A binder for general stress protein 13 from Spiroplasma faces a mixed surface, formed mostly by strands, where aromatic and aliphatic side chains lie among polar and charged ones. The chemical problem is to cover the nonpolar groups while leaving nearby charges with either a partner or access to water.

Target sequence: MYDKNNKIIVKITNITPYGAFCRAERADGLIHISEVSDYFVKDIKDFFDIGDEIEVDVLDFNIVRKHLKLSYKNCHPELLKNDDKEIQEIKTAFQNLNKKQNKTDNIENINKINENE

Starting minibinder: QFPPIKLDFDSIKTKDDVMEAAMELQKQLERLVKDPKDREEYEKYYDKQLEILFKYYYELEKLEKLNQ

Predicted structure:
């Protein structure tokens, strides 16, 4: 089901200067350019091509029209500014408590989580 | 000539309305007849409509920030 905050796979069907249109199994969707990255996006084609299958976060689902409003950046913490990044880091920390980390994740995470007051 | 979706900008009030209208325009474009000459003219029409929609999306974002 397409509940808010679920992660789903979609296929890019068209790219415009303002966003990327996509298709899921039971719905059509749109990733607004502001949901590709919090940083400047010169060209959405730097991130996706038509036909790509990508993971996105569901921001909203219009059940009557079967339209999805989607976020790519919510699946990519490096594309978020600090406030949104903190929320995603909390979600990631919770997931790590529920499963053992593999060795690669352990090495990469040590330097990213250095909080000073 | 195709009967393209005419946008009713009086009915578009929120960012969600803009996103819905954009998805309807894209659906209509996908249904257009495949004559390359006619398709080019309709693509220009849809590009202009998307531009207007997403300028309005930007203005709606500004209004939301002022109301926080």
């Amino acid at each position: 089901m397409y509940d808010k905050n679920n992660k789903i796979i979609v296929k890019i069907t068209n790219i415009t200067p303002y966003g990327a249109f996509c298709r899921a199994e039971r719905a059509d969707g749109l990733i607004h350019i502001s949901e590709v990255s919090d940083y400047f996006v010169k060209d959405i084609k730097d991130f996706f091509d038509i036909g790509d299958e990508i993971e996105v976060d569901v921001l909203d689902f219009n059940i009557v029209r079967k339209h999805l409003k989607l976020s790519y950046k919510n699946c990519h913490p490096e594309l978020l500014k600090n406030d949104d990044k903190e929320i995603q880091e909390i979600k990631t920390a919770f997931q790590n408590l529920n499963k053992k980390q593999n060795k690669t994740d352990n090495i990469e995470n040590i330097n990213k989580i250095n909080e000073n007051e | 000539q195709f009967p393209p979706i005419k946008l009713d900008f009086d009915s578009i009030k929120t960012k969600d309305d803009v996103m819905e209208a954009a998805m309807e325009l894209q659906k209509q474009l996908e249904r257009l007849v495949k004559d390359p000459k006619d398709r080019e003219e309709y693509e220009k029409y849809y590009d202009k409509q998307l531009e207007i929609l997403f300028k309005y999306y930007y203005e709606l974002e500004k209004l939301e920030k002022l109301n926080q």

All structures here are computed, and every outcome reflects a prediction about the interface, not a measurement. Each mutant is made from, and compared with, the template, meaning the best design so far. The starting binder meets the target with two helices.

## Glu24 to Arg

In silico, changing glutamate 24 to arginine should greatly lower affinity. This glutamate, on the binder's first helix, forms a salt bridge with target Arg65. The mutant has no reliable pose, so repulsion between the arginines is only a plausible explanation.

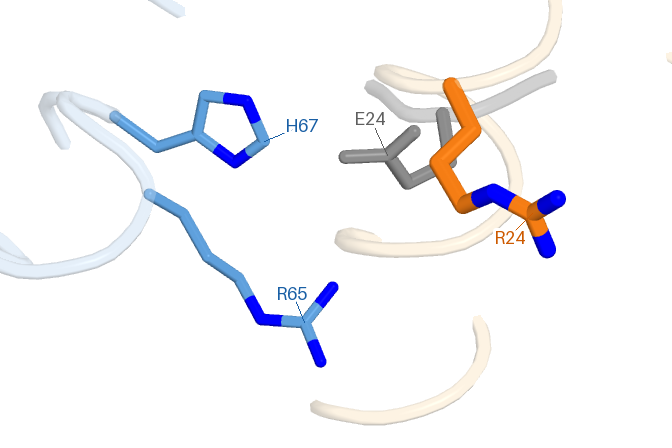
Glutamate 24 to arginine near target Arg65 and His67, with the old side chain gray, the new one orange and target residues blue, as in all close-ups. These views use one predicted model apiece and draw its polar contacts as dashes; the text counts only contacts that most of the models share.

## Ala22 to Ile

The predicted interaction suffers badly when alanine 22 becomes isoleucine. The alanine's methyl group, on the first helix, rests against target Phe21. The mutant cannot be placed with confidence, suggesting too little room for a branched side chain.

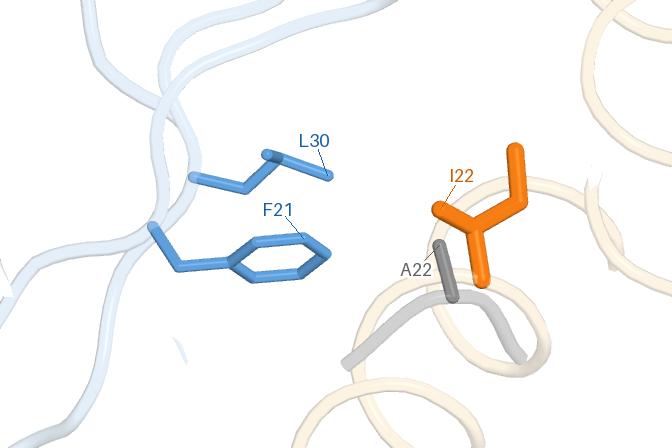
Alanine 22 to isoleucine, overlaid on the template's pose, with target Phe21 and Leu30.

## Glu24 to Phe

Changing glutamate 24 to phenylalanine severely undermines the modelled interaction. The ring finds no lasting contact, and binder Glu20 takes over the salt bridge to target Arg65 while leaving target Asn62. Both replacements remove an acid, which may help organize this polar edge.

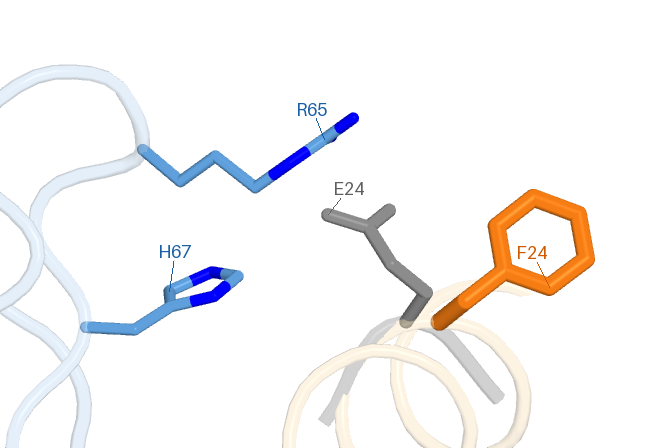
Glutamate 24 to phenylalanine, with target Arg65 and His67.

## Leu50 to Glu

With leucine 50 changed to glutamate, the predicted hold is much looser. The leucine, on the second helix, lies against target Thr16 and Tyr18; the glutamate meets target Phe21 instead, in a shifted pose. A carboxylate is probably costly to shield from water on this largely nonpolar patch.

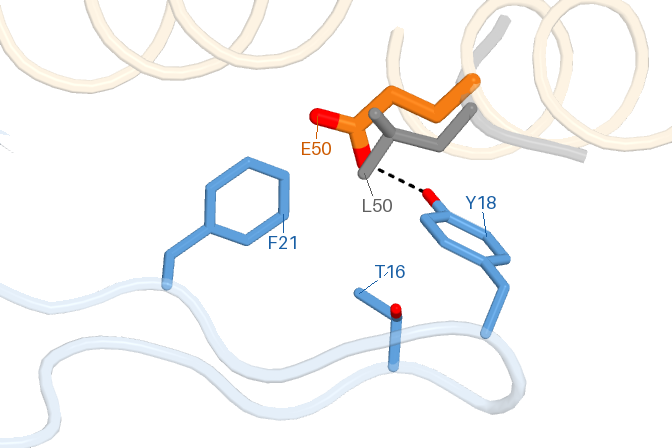
Leucine 50 to glutamate, the old binder overlaid on the new pose, with target Thr16, Tyr18 and Phe21.

## Glu51 to Phe

The glutamate 51 to phenylalanine mutant is expected to bind far less avidly than the template. Either side chain touches target Tyr18 from the second helix, and binder Phe54 gains contact with target Leu30. These contacts leave the loss unexplained.

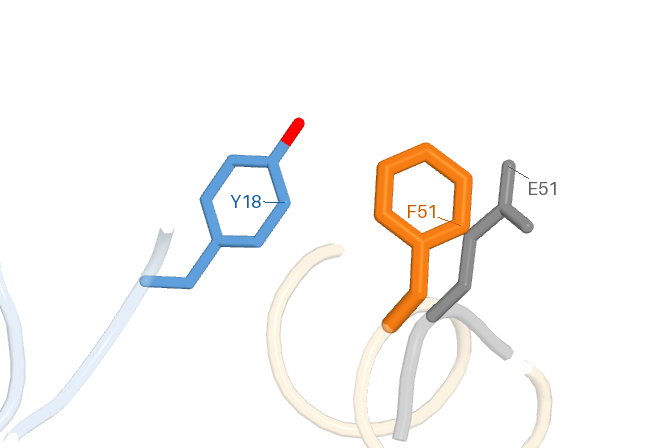
Glutamate 51 to phenylalanine, with target Tyr18.

## Glu61 to Asn

Glutamate 61 to asparagine worsens predicted affinity. Neither residue, on the second helix, keeps contact with the target. Binder Phe54 and Tyr58 make new contacts around target Leu30 and His32, which do not account for the decline.

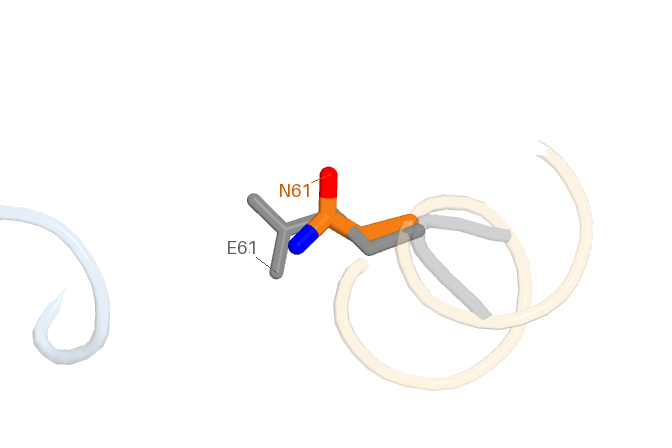
Glutamate 61 to asparagine, the old binder overlaid on the new pose, with no target residue close enough to draw.

## Ala22 to Val

In silico, alanine 22 to valine should sharply reduce affinity. As with isoleucine, no dependable pose emerges. Even this smaller branched residue appears too bulky for the alanine's place against target Phe21, though both replacements also favor a helix less than alanine does.

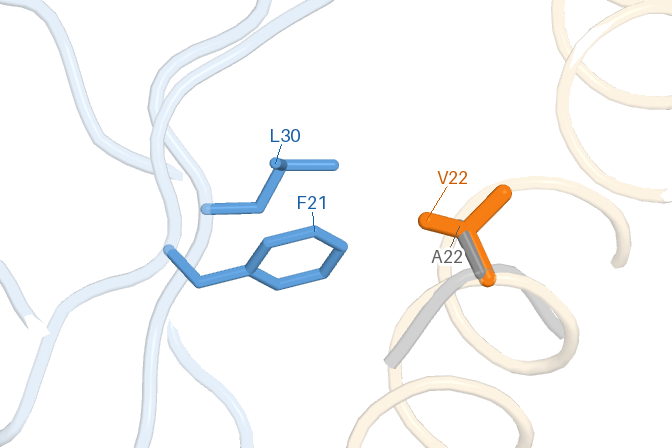
Alanine 22 to valine, with target Phe21 and Leu30.

## Met23 to Tyr

The modelled interaction suffers heavily when methionine 23 becomes tyrosine. From the first helix, methionine lies against target Phe21, Gly29, Leu30 and His67. Tyrosine keeps these contacts and hydrogen-bonds to the target backbone at Asp28, Leu30 and Leu68. However, the pose shifts, and binder Asp16, Met19 and Glu20 lose packing, suggesting that the ring fits at its neighbors' expense.

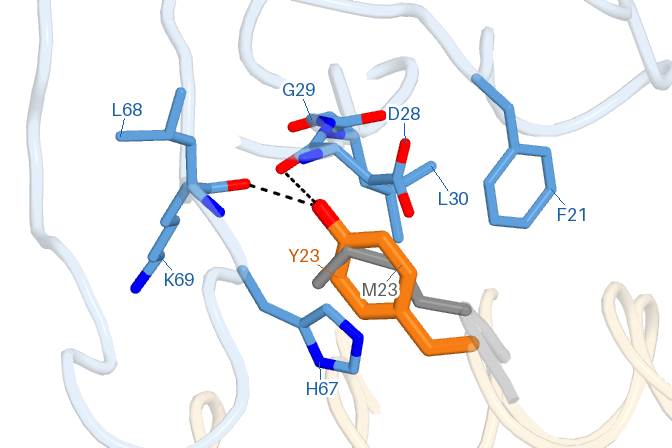
Methionine 23 to tyrosine, with target residues including Phe21, Asp28, Leu30 and Leu68.

## Met23 to Phe

Methionine 23 to phenylalanine undermines the predicted interaction, though less than tyrosine does. The ring retains methionine's partners and reaches target Asp28, but the same neighbors lose packing against target Lys69, His32 and Asn62. Since this happens without a hydroxyl, the rigid ring itself is a likely cause.

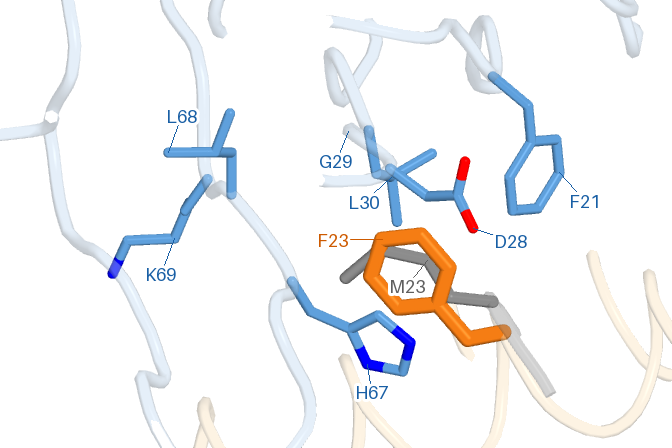
Methionine 23 to phenylalanine, with target residues including Phe21, Asp28, Leu30 and His67.

## Gln26 to Leu

Changing glutamine 26 to leucine leaves a much looser computed hold. The glutamine, on the first helix, hydrogen-bonds to target Asn14 and lies against target Phe21. Leucine cannot make that bond, which may be why the mutant finds no convincing pose.

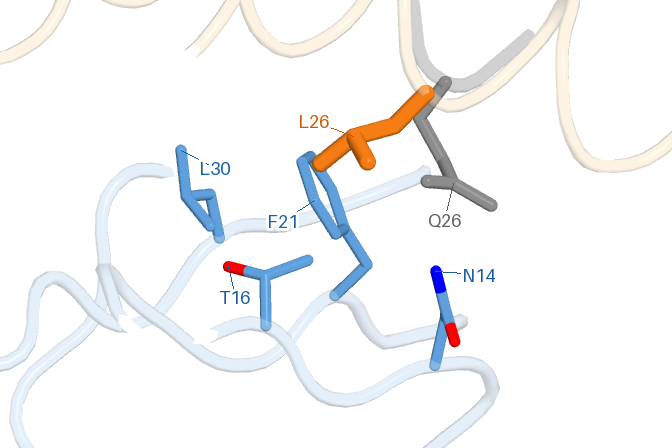
Glutamine 26 to leucine, overlaid on the template's pose, with target Asn14, Thr16, Phe21 and Leu30.

## Lys27 to His

The lysine 27 to histidine mutant is predicted to bind less avidly. Lysine only grazes target Asp28 and His67 from the first helix, and histidine makes no persistent contact. Shorter and mostly neutral, it probably offers the aspartate less attraction. New contacts from binder Tyr58 do not compensate.

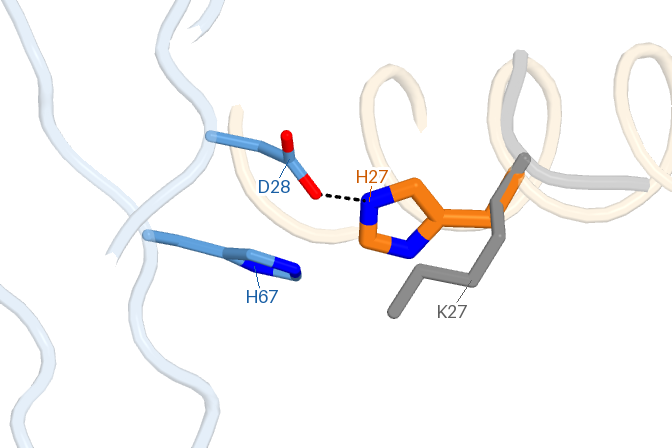
Lysine 27 to histidine, with target Asp28 and His67.

## Met19 to Trp

Methionine 19 to tryptophan greatly worsens computed affinity. Both residues, on the first helix, contact target Leu30, His32 and Lys69. With tryptophan the pose shifts, and target Lys69 trades its salt bridge with binder Glu20 for one with binder Asp16. The indole seems too large for the original fit.

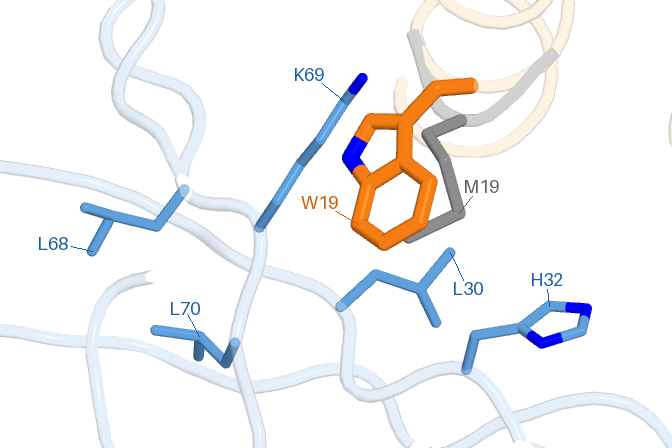
Methionine 19 to tryptophan, with target residues including Leu30, His32 and Lys69.

## Glu43 to Lys

In silico, glutamate 43 to lysine should lower affinity. This second-helix position has no regular target contact in either form. Binder Ala22 loses touch with target Phe21 while binder Phe54 gains target Leu30, so the effect may be indirect, and its cause is unclear.

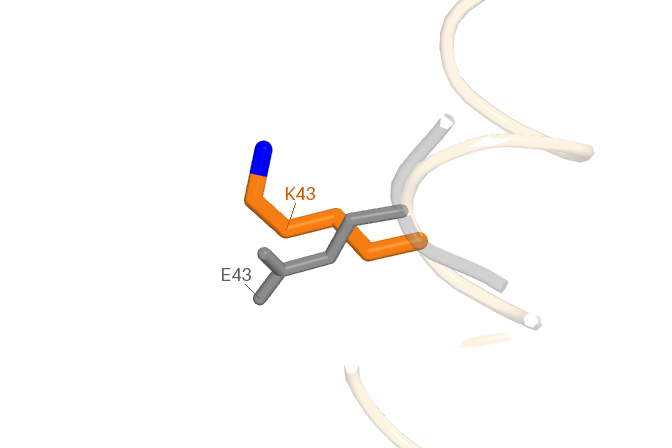
Glutamate 43 to lysine, with no target residue close enough to draw.

## Lys27 to Arg

The predicted interaction benefits when lysine 27 becomes arginine. A glancing contact with target Asp28 becomes a salt bridge, plausibly because the guanidinium group reaches farther than lysine or histidine can. The gain comes despite the nearby positive charge of target Arg23 and the loss of the bridge between binder Glu24 and target Arg65, so that bridge is apparently dispensable here. This mutant becomes the template.

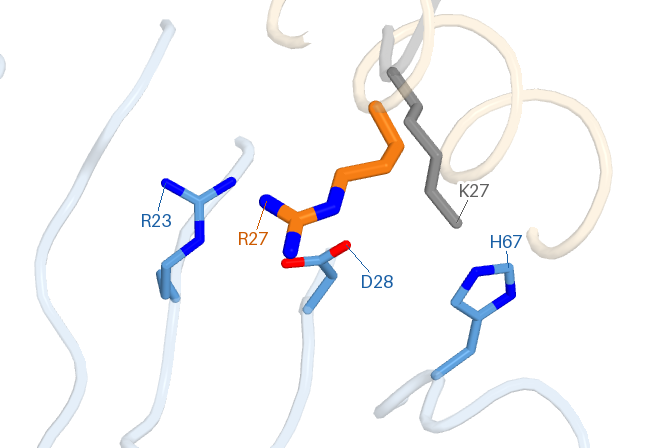
Lysine 27 to arginine, with target Arg23, Asp28 and His67.

## Tyr46 to Phe

Tyrosine 46 to phenylalanine reinforces the modelled interaction. Tyrosine, on the second helix, has no settled target contact, whereas phenylalanine packs against target Phe21. Binder Leu50 also regains target Thr16 and Tyr18, though binder Phe54 leaves target Leu30. Removing the hydroxyl probably lets the ring settle into nonpolar surroundings. The change joins Arg27 in the template.

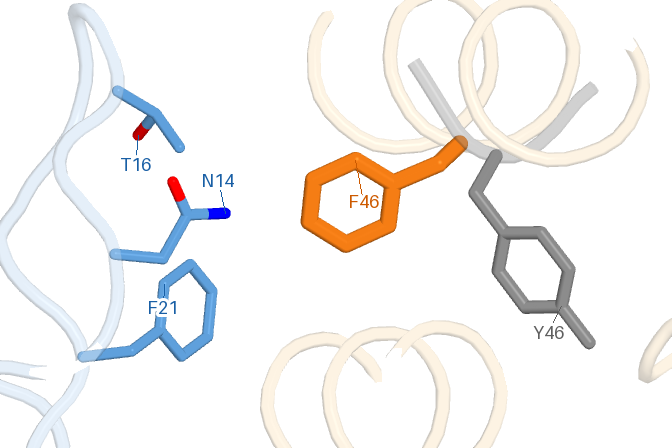
Tyrosine 46 to phenylalanine, with target Asn14, Thr16 and Phe21.

## Met23 to Ile

With methionine 23 changed to isoleucine, the predicted hold is neither appreciably tighter nor looser. Isoleucine keeps target Gly29, Leu30 and His67, exchanging Phe21 for Asp28. An aliphatic residue of similar size seems to fit more easily than the rings tested earlier. The template retains methionine.

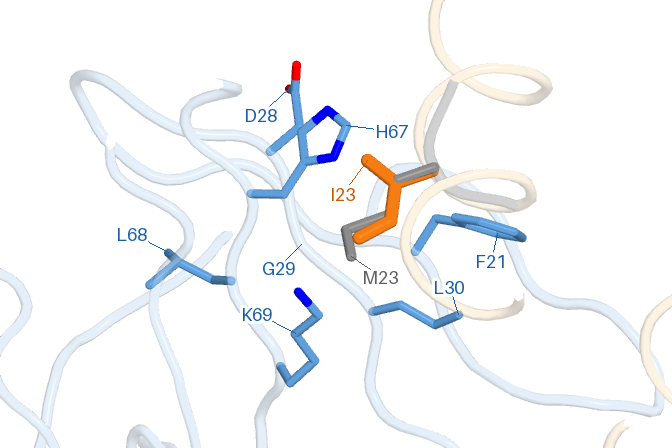
Methionine 23 to isoleucine, with target residues including Phe21, Asp28, Leu30 and His67.

## Glu51 to Lys

The glutamate 51 to lysine mutant is expected to bind about as well as the template. Both side chains merely brush target Tyr18. Given the earlier phenylalanine result, this position may prefer a flexible polar residue of either charge. Glutamate stays.

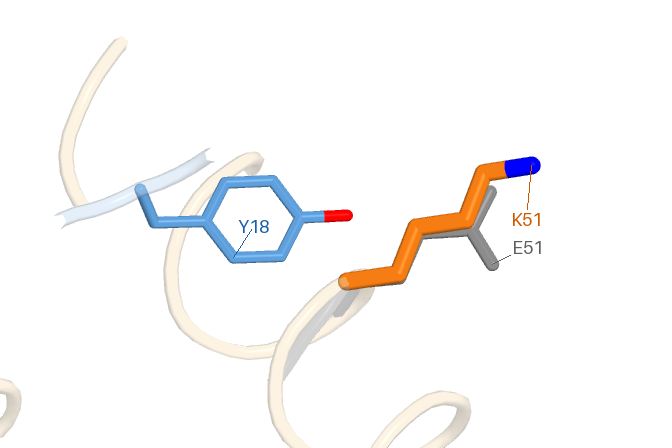
Glutamate 51 to lysine, with target Tyr18.

## Phe46 to Thr

Phenylalanine 46 to threonine worsens predicted affinity. The contact with target Phe21 disappears, and binder Leu50 loses target Thr16 and Tyr18, despite small gains in packing farther along the helix. Threonine is probably too short and polar to replace the ring, so phenylalanine stays.

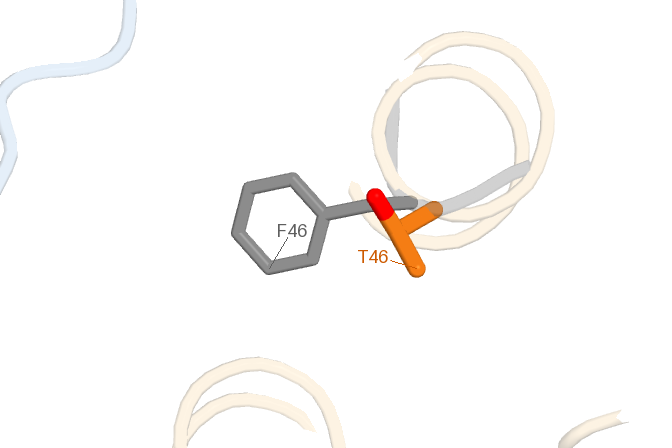
Phenylalanine 46 to threonine, the old binder overlaid on the new pose, with no target residue close enough to draw.

## What the predictions favor

The best design carries lysine 27 to arginine and tyrosine 46 to phenylalanine. It has a confidently modelled interface and is predicted to bind far better than the starting binder.

Final sequence: QFPPIKLDFDSIKTKDDVMEAAMELQRQLERLVKDPKDREEYEKYFDKQLEILFKYYYELEKLEKLNQ

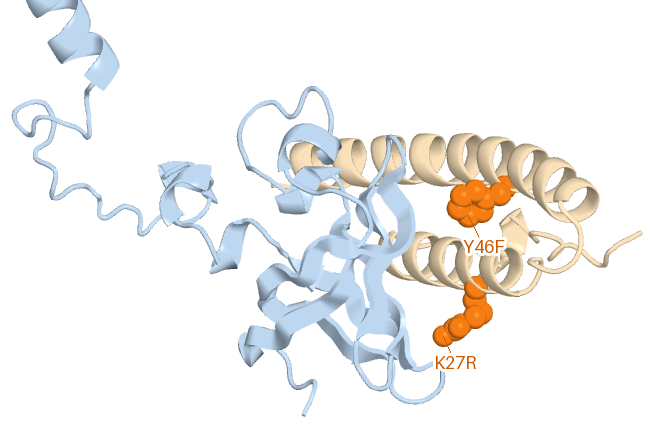
The final complex, with the target pale blue, the binder pale orange and the side chains that differ from the start as orange spheres.

The predictions favor close nonpolar packing around target Phe21 and Leu30. On the binder, this means methionine at 19, alanine at 22, methionine or isoleucine at 23, phenylalanine at 46 and leucine at 50. Binder Phe54 and Tyr57 extend the contact to target His32, although neither position is varied here.

Around this core, the favored polar groups have matching partners: binder Gln26 with target Asn14, and binder Arg27 with target Asp28. The final model also pairs binder Glu30 with target Arg23, and binder Glu20 with target Asn62, His67 and Lys69, neither tested directly.

The predictions argue against enlarging binder position 22, placing rings at 19, 23 or 51, putting an acid at 50, or removing the amide at 26. They also favor keeping the binder's glutamates at 24, 43 and 61, even though these make no steady target contact in the final model.